The binder covered a varied surface of an IDEAL domain-containing protein from Bacillaceae: a largely hydrophobic patch formed by a helix and strands, an acidic loop, and a loop bearing lysine, histidine and phenylalanine.

Target sequence: MDVNGKIIQGEFDRINDEFVLNQVKHFTTQSTLNKDQMDSIYDYLMNHKDEEDGQILTLNEQMLVRLSQEESSQFIEDLNQIRDLYE

Starting antibody Fv: VH: QVQLVQSGAEVKKPGSSVKVSCKASGYTSNIPTISWVRQAPGQGLEYLGIIFPIDGKTNYNEKFKGRVTITADKSTSTAYMELSSLRSEDTAVYYCARILVRSKESGTGGVVWGQGTMVTVSS VL: DVVMTQSPLSLPVTLGQPASISCRSSQSLVDPEGVTLLYWFQQRPGQSPRRLIYEVSNRASGVPDRFSGSGSGTDFTLKISRVEAEDVGVYYCMQSLQLPLTFGQGTKLEIK

Backbone model:
């Protein structure tokens, strides 16, 4: 099932109960997130949503993606939609 | 503002380990992304590794693979760097730093370096 | 790994004269959003480093306007229009396009 959010794009795999993350902003990736990983990222972003400098995360253990405060909020919104898909 | 305060200087023997702490304080309550950089006497800056609290991922300089471990304790807002199998050439000032930032100048987004921790390795 | 190469490594300068430091990267530092992730740090004697310039040409807060950065792609320059005594120290370029973070070797600026 394709998921096209404001910040992220990917596919939800109903069979394995996992989200396949294919894109963050203009950065492509192939990362798989189970429910625990998804919840951990969501909780971190929620606890830091007021940070003016935003957040920085890695893709493929090497590529650095920078999110503004506004982009972090959009990321939270996208994760919220995807979190409802997990069993 | 985020402030990084490191543990005190250490004198170690070859073959031992050292664990340096880096306590973050400031607004937003959690530990930021922390990089570790060292500087041997009279030498340049050398990246050791980094930890991302968002997902717990780490990255290490290949030169130190297997000898360096970086961790974070969110409850105390403290990062740790442990370097094992110490050699005399590991004598250096070890810095923790928030240097991987999204460029914004205002507010809490600035670059911050700890005061440095001198680690001396001698027999 | 991205290799950062600085020149010169030692830069003696007369007070009031300009200084120029070159930094070259082994690959483009432009990210997918078009941002060039090149930074300059200053380390005064006995101090921790501090950020001077972010993203090639933007001065960090509190940095005097005699400091300027320029360049593109793989070739970057830090200039000091008129060197003052407080500018003594070591200058480092750094890339943050990708991990590991890498620094140039450093340029030691001295007053002669």
């Amino acid at each position: 099932m394709d998921v096209n959010g404001k910040i992220i794009q990917g596919e939800f795999d109903r069979i394995n109960d996992e989200f396949v993350l294919n894109q963050v902003k203009h950065f492509t990736t192939q990362s798989t997130l189970n429910k625990d990983q998804m919840d951990s990222i969501y909780d971190y972003l929620m606890n830091h949503k007021d940070e003016e400098d935003g957040q920085i995360l890695t893709l493929n253990e090497q590529m650095l993606v920078r999110l503004s405060q506004e982009e972090s909020s959009q990321f939270i919104e996208d994760l919220n939609q995807i979190r409802d898909l997990y069993e | 503002q985020v402030q990084l305060v490191q543990s005190g200087a250490e004198v170690k023997k070859p073959g031992s380990s050292v664990k340096v702490s880096c306590k973050a304080s400031g607004y937003t309550s959690n530990i930021p992304t922390i990089s570790w950089v060292r500087q041997a006497p009279g030498q340049g800056l050398e990246y050791l590794g980094i930890i991302f609290p968002i997902d717990g991922k780490t990255n290490y300089n290949e030169k130190f693979k297997g000898r360096v471990t970086i961790t974070a304790d969110k409850s105390t807002s403290t990062a740790y760097m442990e370097l094992s199998s110490l050699r005399s050439e590991d004598t250096a000032v070890y810095y923790c730093a928030r240097i991987l930032v999204r460029s914004k100048e205002s507010g809490t987004g600035g670059v911050v370096w700890g005061q440095g921790t001198m680690v001396t390795v001698s027999s | 790994d991205v290799v950062m190469t600085q020149s010169p490594l030692s830069l003696p300068v007369t007070l009031g004269q300009p200084a120029s430091i070159s930094c070259r990267s082994s690959q483009s530092l432009v990210d997918p959003e078009g941002v060039t992730l090149l930074y300059w740090f200053q380390q005064r004697p006995g101090q921790s480093p501090r950020r001077l310039i972010y993203e090639v040409s933007n001065r960090a807060s509190g940095v005097p306007d005699r400091f300027s950065g320029s360049g593109s792609g793989t070739d970057f320059t830090l200039k000091i229009s008129r060197v003052e005594a407080e500018d003594v120290g070591v200058y480092y370029c750094m890339q943050s396009l990708q991990l590991p973070l890498t620094f140039g070797q450093g340029t030691k600026l001295e007053i002669k």

All structures and outcomes here were computed predictions of the interface, not measurements. Numbering is sequential along each chain; H: and L: mark the binder's heavy and light chains, and unprefixed residues are the target's. Each step was compared with the parent, the best design up to then.

## Step 1: H:52 and H:55

In CDR-H2, H:phenylalanine 52 was mutated to threonine and H:aspartate 55 to glutamine. The ring had rested on Thr58 and Leu64, while the aspartate had no stable partner. The modelled interface improved, and this design became the parent. H:Thr52 only grazed the strand, but H:Gln55 lay against Leu57 and Thr58 and hydrogen-bonded to the latter's backbone, perhaps outweighing the lost packing.

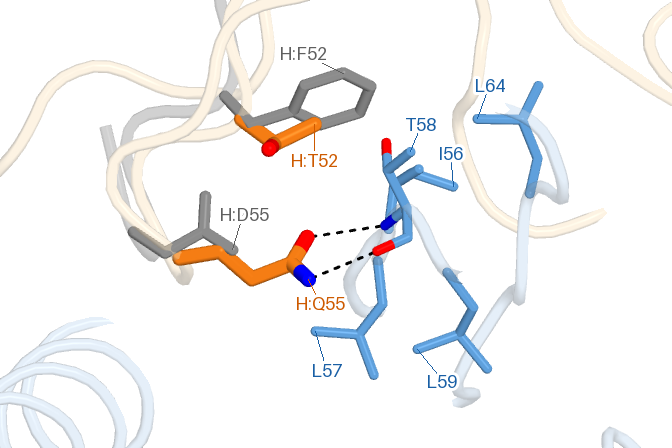
H:phenylalanine 52 to threonine and H:aspartate 55 to glutamine near Thr58 and Leu64, with old side chains gray, new ones orange and target residues blue. The close-ups each come from a single predicted structure, whose polar contacts are dashed; the discussion ignores those that don't recur across predictions.

## Step 2: H:55 and L:101

H:glutamine 55, bonded to Thr58, was changed to leucine, and L:leucine 101, which brushed Leu64, to valine. Predicted affinity fell. H:Leu55 lay against Gln37 and Ile41 instead, and L:Val101 made no lasting contact. Leucine's inability to form the side-chain hydrogen bond may have contributed.

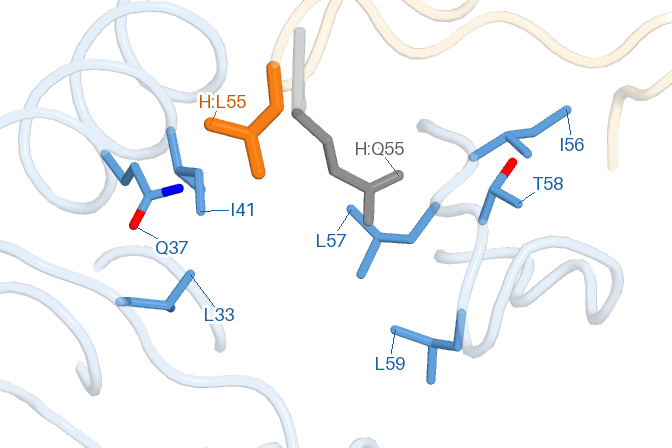
H:glutamine 55 to leucine, with Gln37, Ile41 and Thr58.

## Step 3: H:108

H:threonine 108, a CDR-H3 residue skimming Glu52, was mutated to arginine. The ranking hardly moved, and the parent stayed. Despite the acidic loop nearby, arginine found no steady partner, and H:Ser106 lost its hydrogen bond to Glu52.

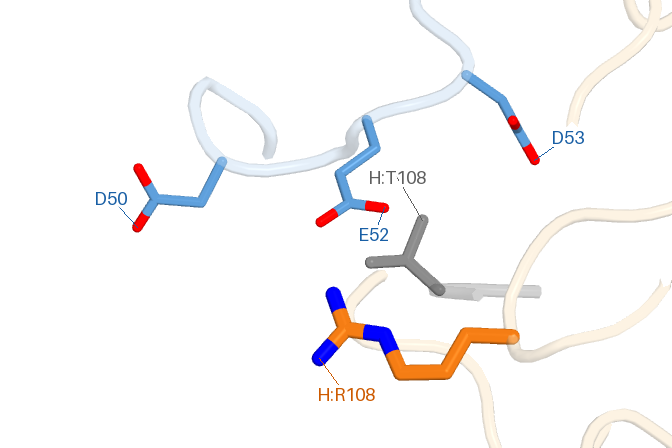
H:threonine 108 to arginine, with Asp50, Glu52 and Asp53.

## Step 4: L:33

In CDR-L1, L:glutamate 33 was changed to arginine. It had formed a salt bridge with Lys25 and touched His26 and Phe27, though close to the like-charged Glu71. The variant underperformed in silico. Arginine kept the ring contacts but put positive charge beside Lys25, probably turning attraction into repulsion.

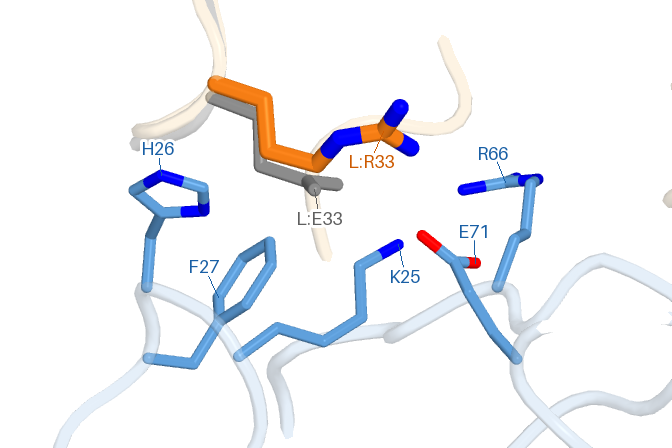
L:glutamate 33 to arginine, with Lys25, Phe27 and Glu71.

## Step 5: H:110 and L:99

H:glycine 110, whose backbone bonded to Asp53, was mutated to alanine, and L:leucine 99 to serine. The leucine had lain against Gln62 and Leu64, its backbone hydrogen-bonded to Gln62. The modelled interface deteriorated sharply. Of these contacts only the packing against Gln62 survived, so either mutation could have been responsible.

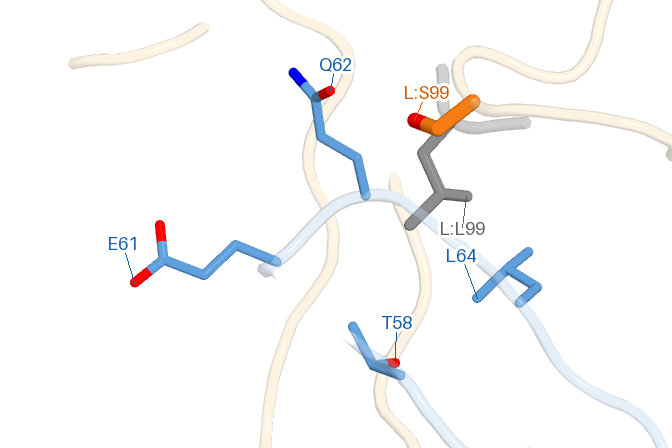
L:leucine 99 to serine, with Gln62 and Leu64.

## Step 6: L:32 and L:100

L:proline 32, seated on His26 and Phe27, was changed to glutamate, and L:proline 100, without a regular target contact, to leucine. The design ranked far worse. It could not be placed reliably on the target, leaving its contacts unknown. Proline restricts the backbone, so either loop may have lost a useful shape.

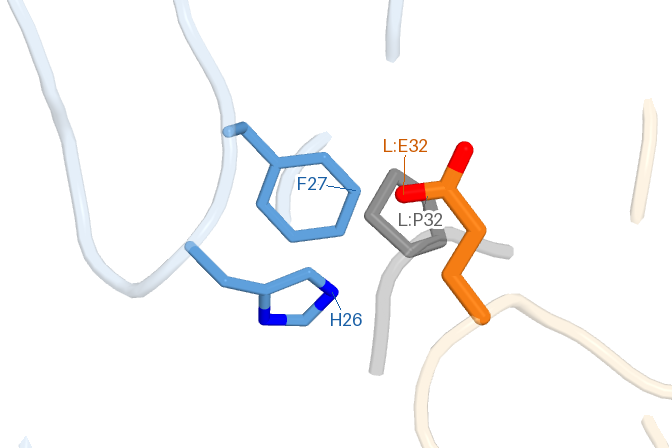
L:proline 32 to glutamate, with His26 and Phe27.

## Step 7: L:37

L:leucine 37, which leaned on Arg66, was mutated to glutamine. This was predicted to boost binding and was carried forward. Glutamine scarcely reached Arg66, and H:Ser106 lost its bond to Glu52, so the contacts did not explain the gain.

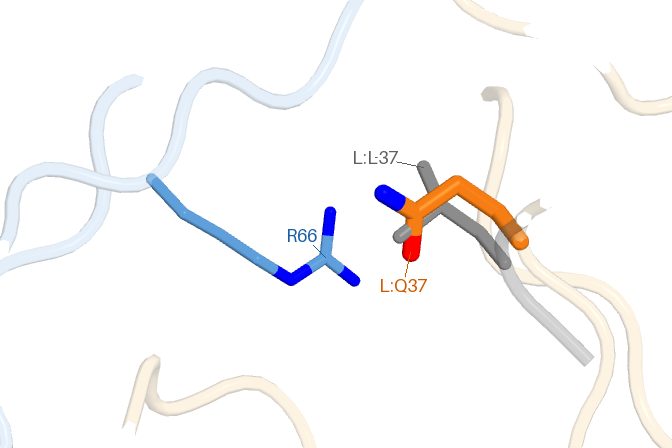
L:leucine 37 to glutamine, with Arg66.

## Step 8: H:32 and H:100

H:proline 32, at the edge of Tyr44, was changed to arginine, and H:leucine 100 to phenylalanine. The leucine had covered Ile56 and Leu64 and bonded through its backbone to Arg66. Predicted affinity held level, and neither mutation was kept. H:Arg32 formed salt bridges with Glu51 and Asp53, while H:Phe100 retained the hydrophobic contacts without the bond. The effects may have been small or offsetting.

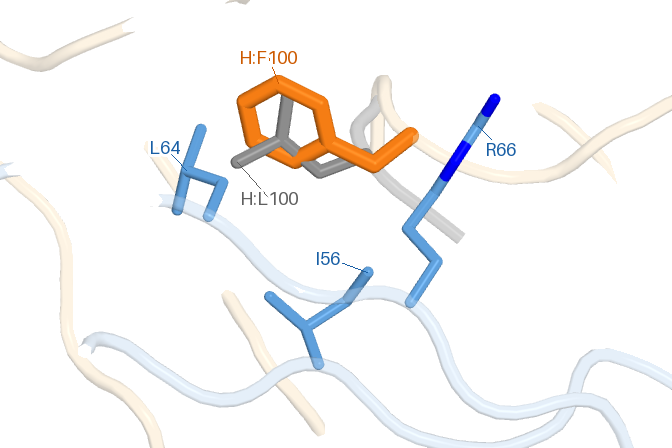
H:leucine 100 to phenylalanine, with Ile56, Leu64 and Arg66.

## Step 9: H:53 and H:102

H:proline 53, resting on Tyr44, was mutated to asparagine, and H:arginine 102 to lysine. The arginine had run along Arg66, Leu67 and Ser68 and shared a backbone hydrogen bond with Asp53. The pair ranked worse. H:Asn53 still met Tyr44, and H:Lys102 gained a salt bridge to Glu71 but lost Asp53 and Leu67. Those losses, or a looser CDR-H2, could explain the decline.

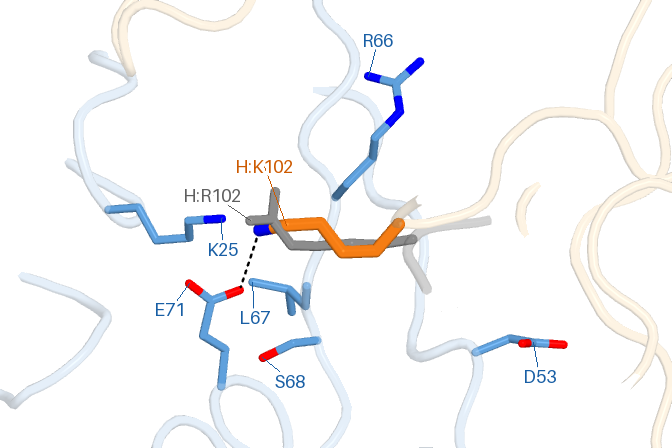
H:arginine 102 to lysine, with Asp53, Arg66 and Glu71.

## Step 10: H:32

H:proline 32, in marginal contact with Tyr44, was changed to arginine on its own. Predicted binding was essentially unchanged, and the parent stood. The bridges to Glu51 and Asp53 reappeared, but H:Asn30 lost its hydrogen bond to His48. That loss, or the cost of stripping water from charges, may have cancelled their benefit.

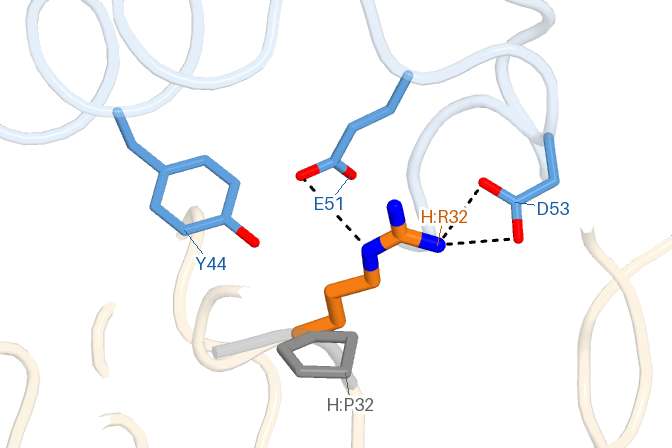
H:proline 32 to arginine, with Tyr44, Glu51 and Asp53.

## Step 11: H:54 and L:33

H:isoleucine 54, nestled among Ile41, Tyr44, Leu45 and Leu57, was mutated to tyrosine, and L:glutamate 33, the partner of Lys25, to threonine. Predicted affinity fell steeply. H:Tyr54 made hydrogen bonds to Ser40 and Ile56 but packed only against Tyr44, and L:Thr33 lacked the salt bridge. A bulky, polar-tipped ring probably fitted the hydrophobic patch poorly, although the two effects were not separated.

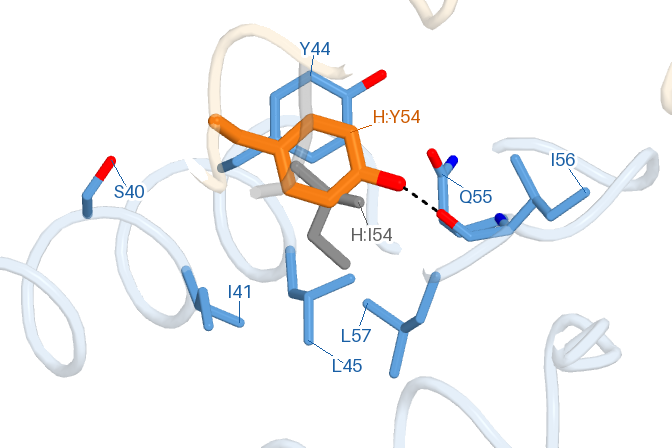
H:isoleucine 54 to tyrosine, with Ile41, Tyr44, Leu45 and Leu57.

## Step 12: H:32 and H:52

H:proline 32 to arginine was combined with H:threonine 52 to phenylalanine. The proline had only brushed Tyr44, and the threonine Ile56 and Thr58. This design outperformed the parent in silico and replaced it. H:Arg32 again bridged Glu51 and Asp53, while the restored ring spread over Ile56, Leu57, Thr58 and Leu64. Since arginine alone had been neutral, the ring probably supplied the gain, alone or in concert with it.

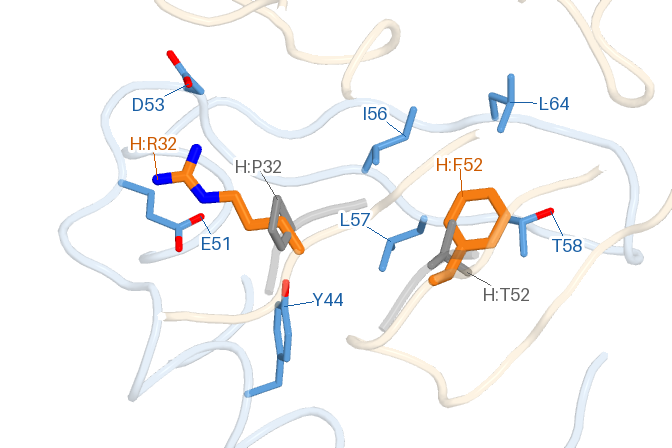
H:threonine 52 to phenylalanine and H:proline 32 to arginine, with Glu51, Asp53, Ile56 and Leu64.

## Step 13: H:30

H:asparagine 30, now touching His48 without a hydrogen bond, was mutated to arginine. Predicted affinity rose, giving a new parent. Arginine kept the His48 contact, bonded to the backbone of Asn47 and formed salt bridges with Asp50 and Glu51. Its reach and charge apparently suited the junction of helix and acidic loop.

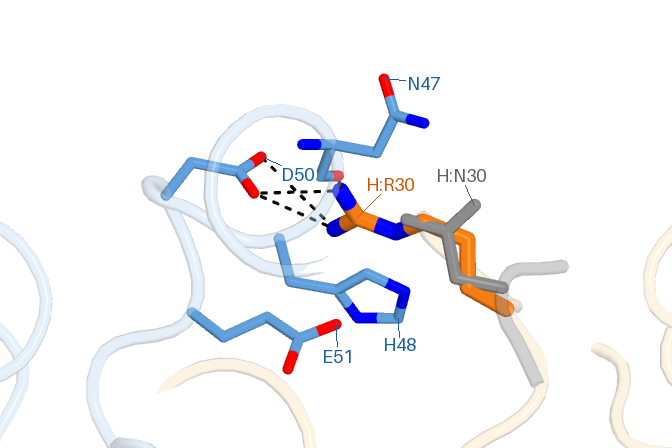
H:asparagine 30 to arginine, with Asn47, His48, Asp50 and Glu51.

## Step 14: H:32 and L:32

H:arginine 32, paired with Glu51 and Asp53, was changed to asparagine, and L:proline 32, against His26 and Phe27, to glycine. The variant ranked alongside the parent and was set aside. H:Asn32 hydrogen-bonded to Glu51 and the L:Gly32 backbone to His26, possibly compensating for the lost contacts. Neither old side chain appeared indispensable.

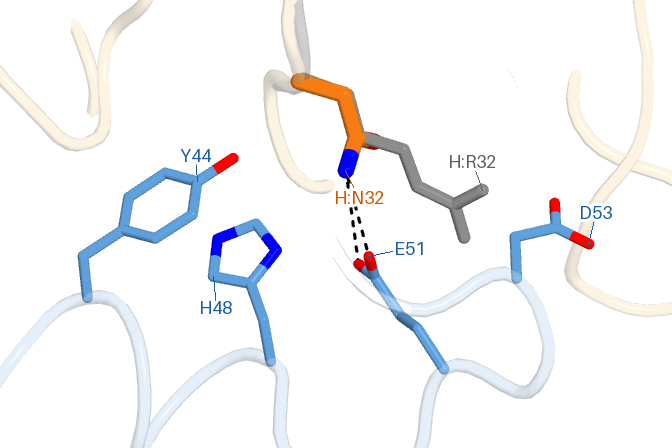
H:arginine 32 to asparagine, with Glu51 and Asp53.

## Step 15: L:37

L:glutamine 37, just within reach of Arg66, was mutated to glutamate. The modelled interface neither improved nor deteriorated, so glutamine stayed. Arg66 gained a salt bridge to L:Glu37 and a hydrogen bond to L:Tyr39 but lost its bond to the L:Ser96 backbone and had H:Arg102 close by, plausibly an even trade.

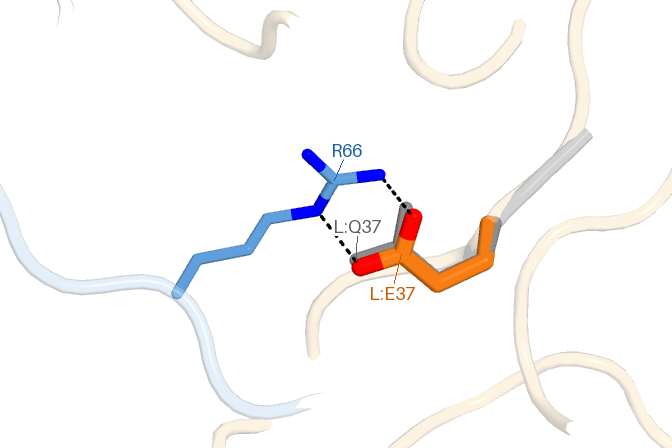
L:glutamine 37 to glutamate, with Arg66.

## Step 16: L:32 and L:97

L:proline 32, lying on His26 and Phe27, was changed to isoleucine, and L:leucine 97, grazing Leu64, to phenylalanine. Predicted affinity stayed about the same, and the parent was retained. Both new residues repeated the old contacts, while L:Glu33 lost touch with His26 and Phe27. Extra bulk seemed to add little here.

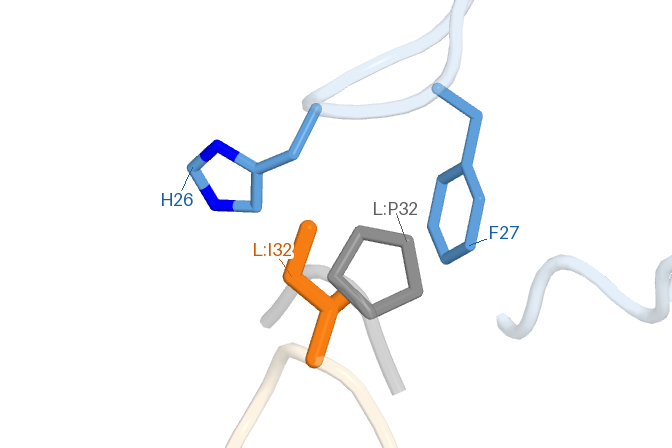
L:proline 32 to isoleucine, with His26 and Phe27.

## The resulting design

The best design came from step 13 and ranked far better than the start, differing from it by H:Arg30, H:Arg32, H:Gln55 and L:Gln37.

Final sequence: VH: QVQLVQSGAEVKKPGSSVKVSCKASGYTSRIRTISWVRQAPGQGLEYLGIIFPIQGKTNYNEKFKGRVTITADKSTSTAYMELSSLRSEDTAVYYCARILVRSKESGTGGVVWGQGTMVTVSS VL: DVVMTQSPLSLPVTLGQPASISCRSSQSLVDPEGVTQLYWFQQRPGQSPRRLIYEVSNRASGVPDRFSGSGSGTDFTLKISRVEAEDVGVYYCMQSLQLPLTFGQGTKLEIK

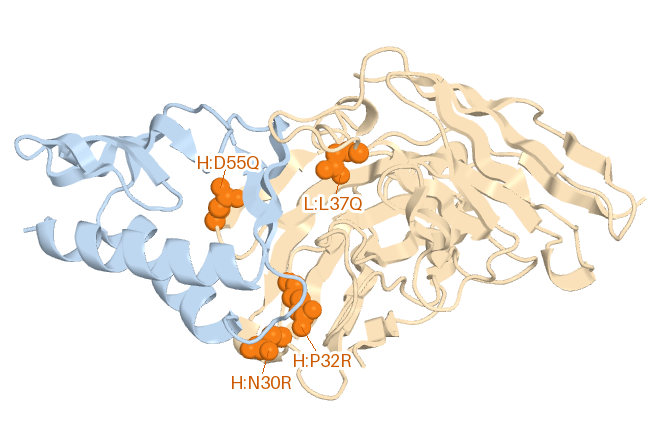
The whole final complex, with the target pale blue, the binder pale orange and side chains that differ from the start as orange spheres.

The predictions favored a hydrophobic core, with aromatic H:Phe52 on the strands, branched H:Ile54 against the helix, and H:Leu100 and L:Leu99 on Leu64. Around it they favored arginine at H:30 for the acidic loop, glutamine at H:55 for the Thr58 backbone, glutamate at L:33 for Lys25, and glutamine or glutamate over leucine at L:37. Positions H:32 and L:32 accepted several residues, and extra salt bridges did not always raise predicted affinity.

They disfavored positive charge at L:33. On the evidence of paired mutations only, they also argued against leucine at H:55, tyrosine at H:54, and replacing L:Leu99 along with H:Gly110, H:Pro53 along with H:Arg102, or L:Pro100 along with L:Pro32.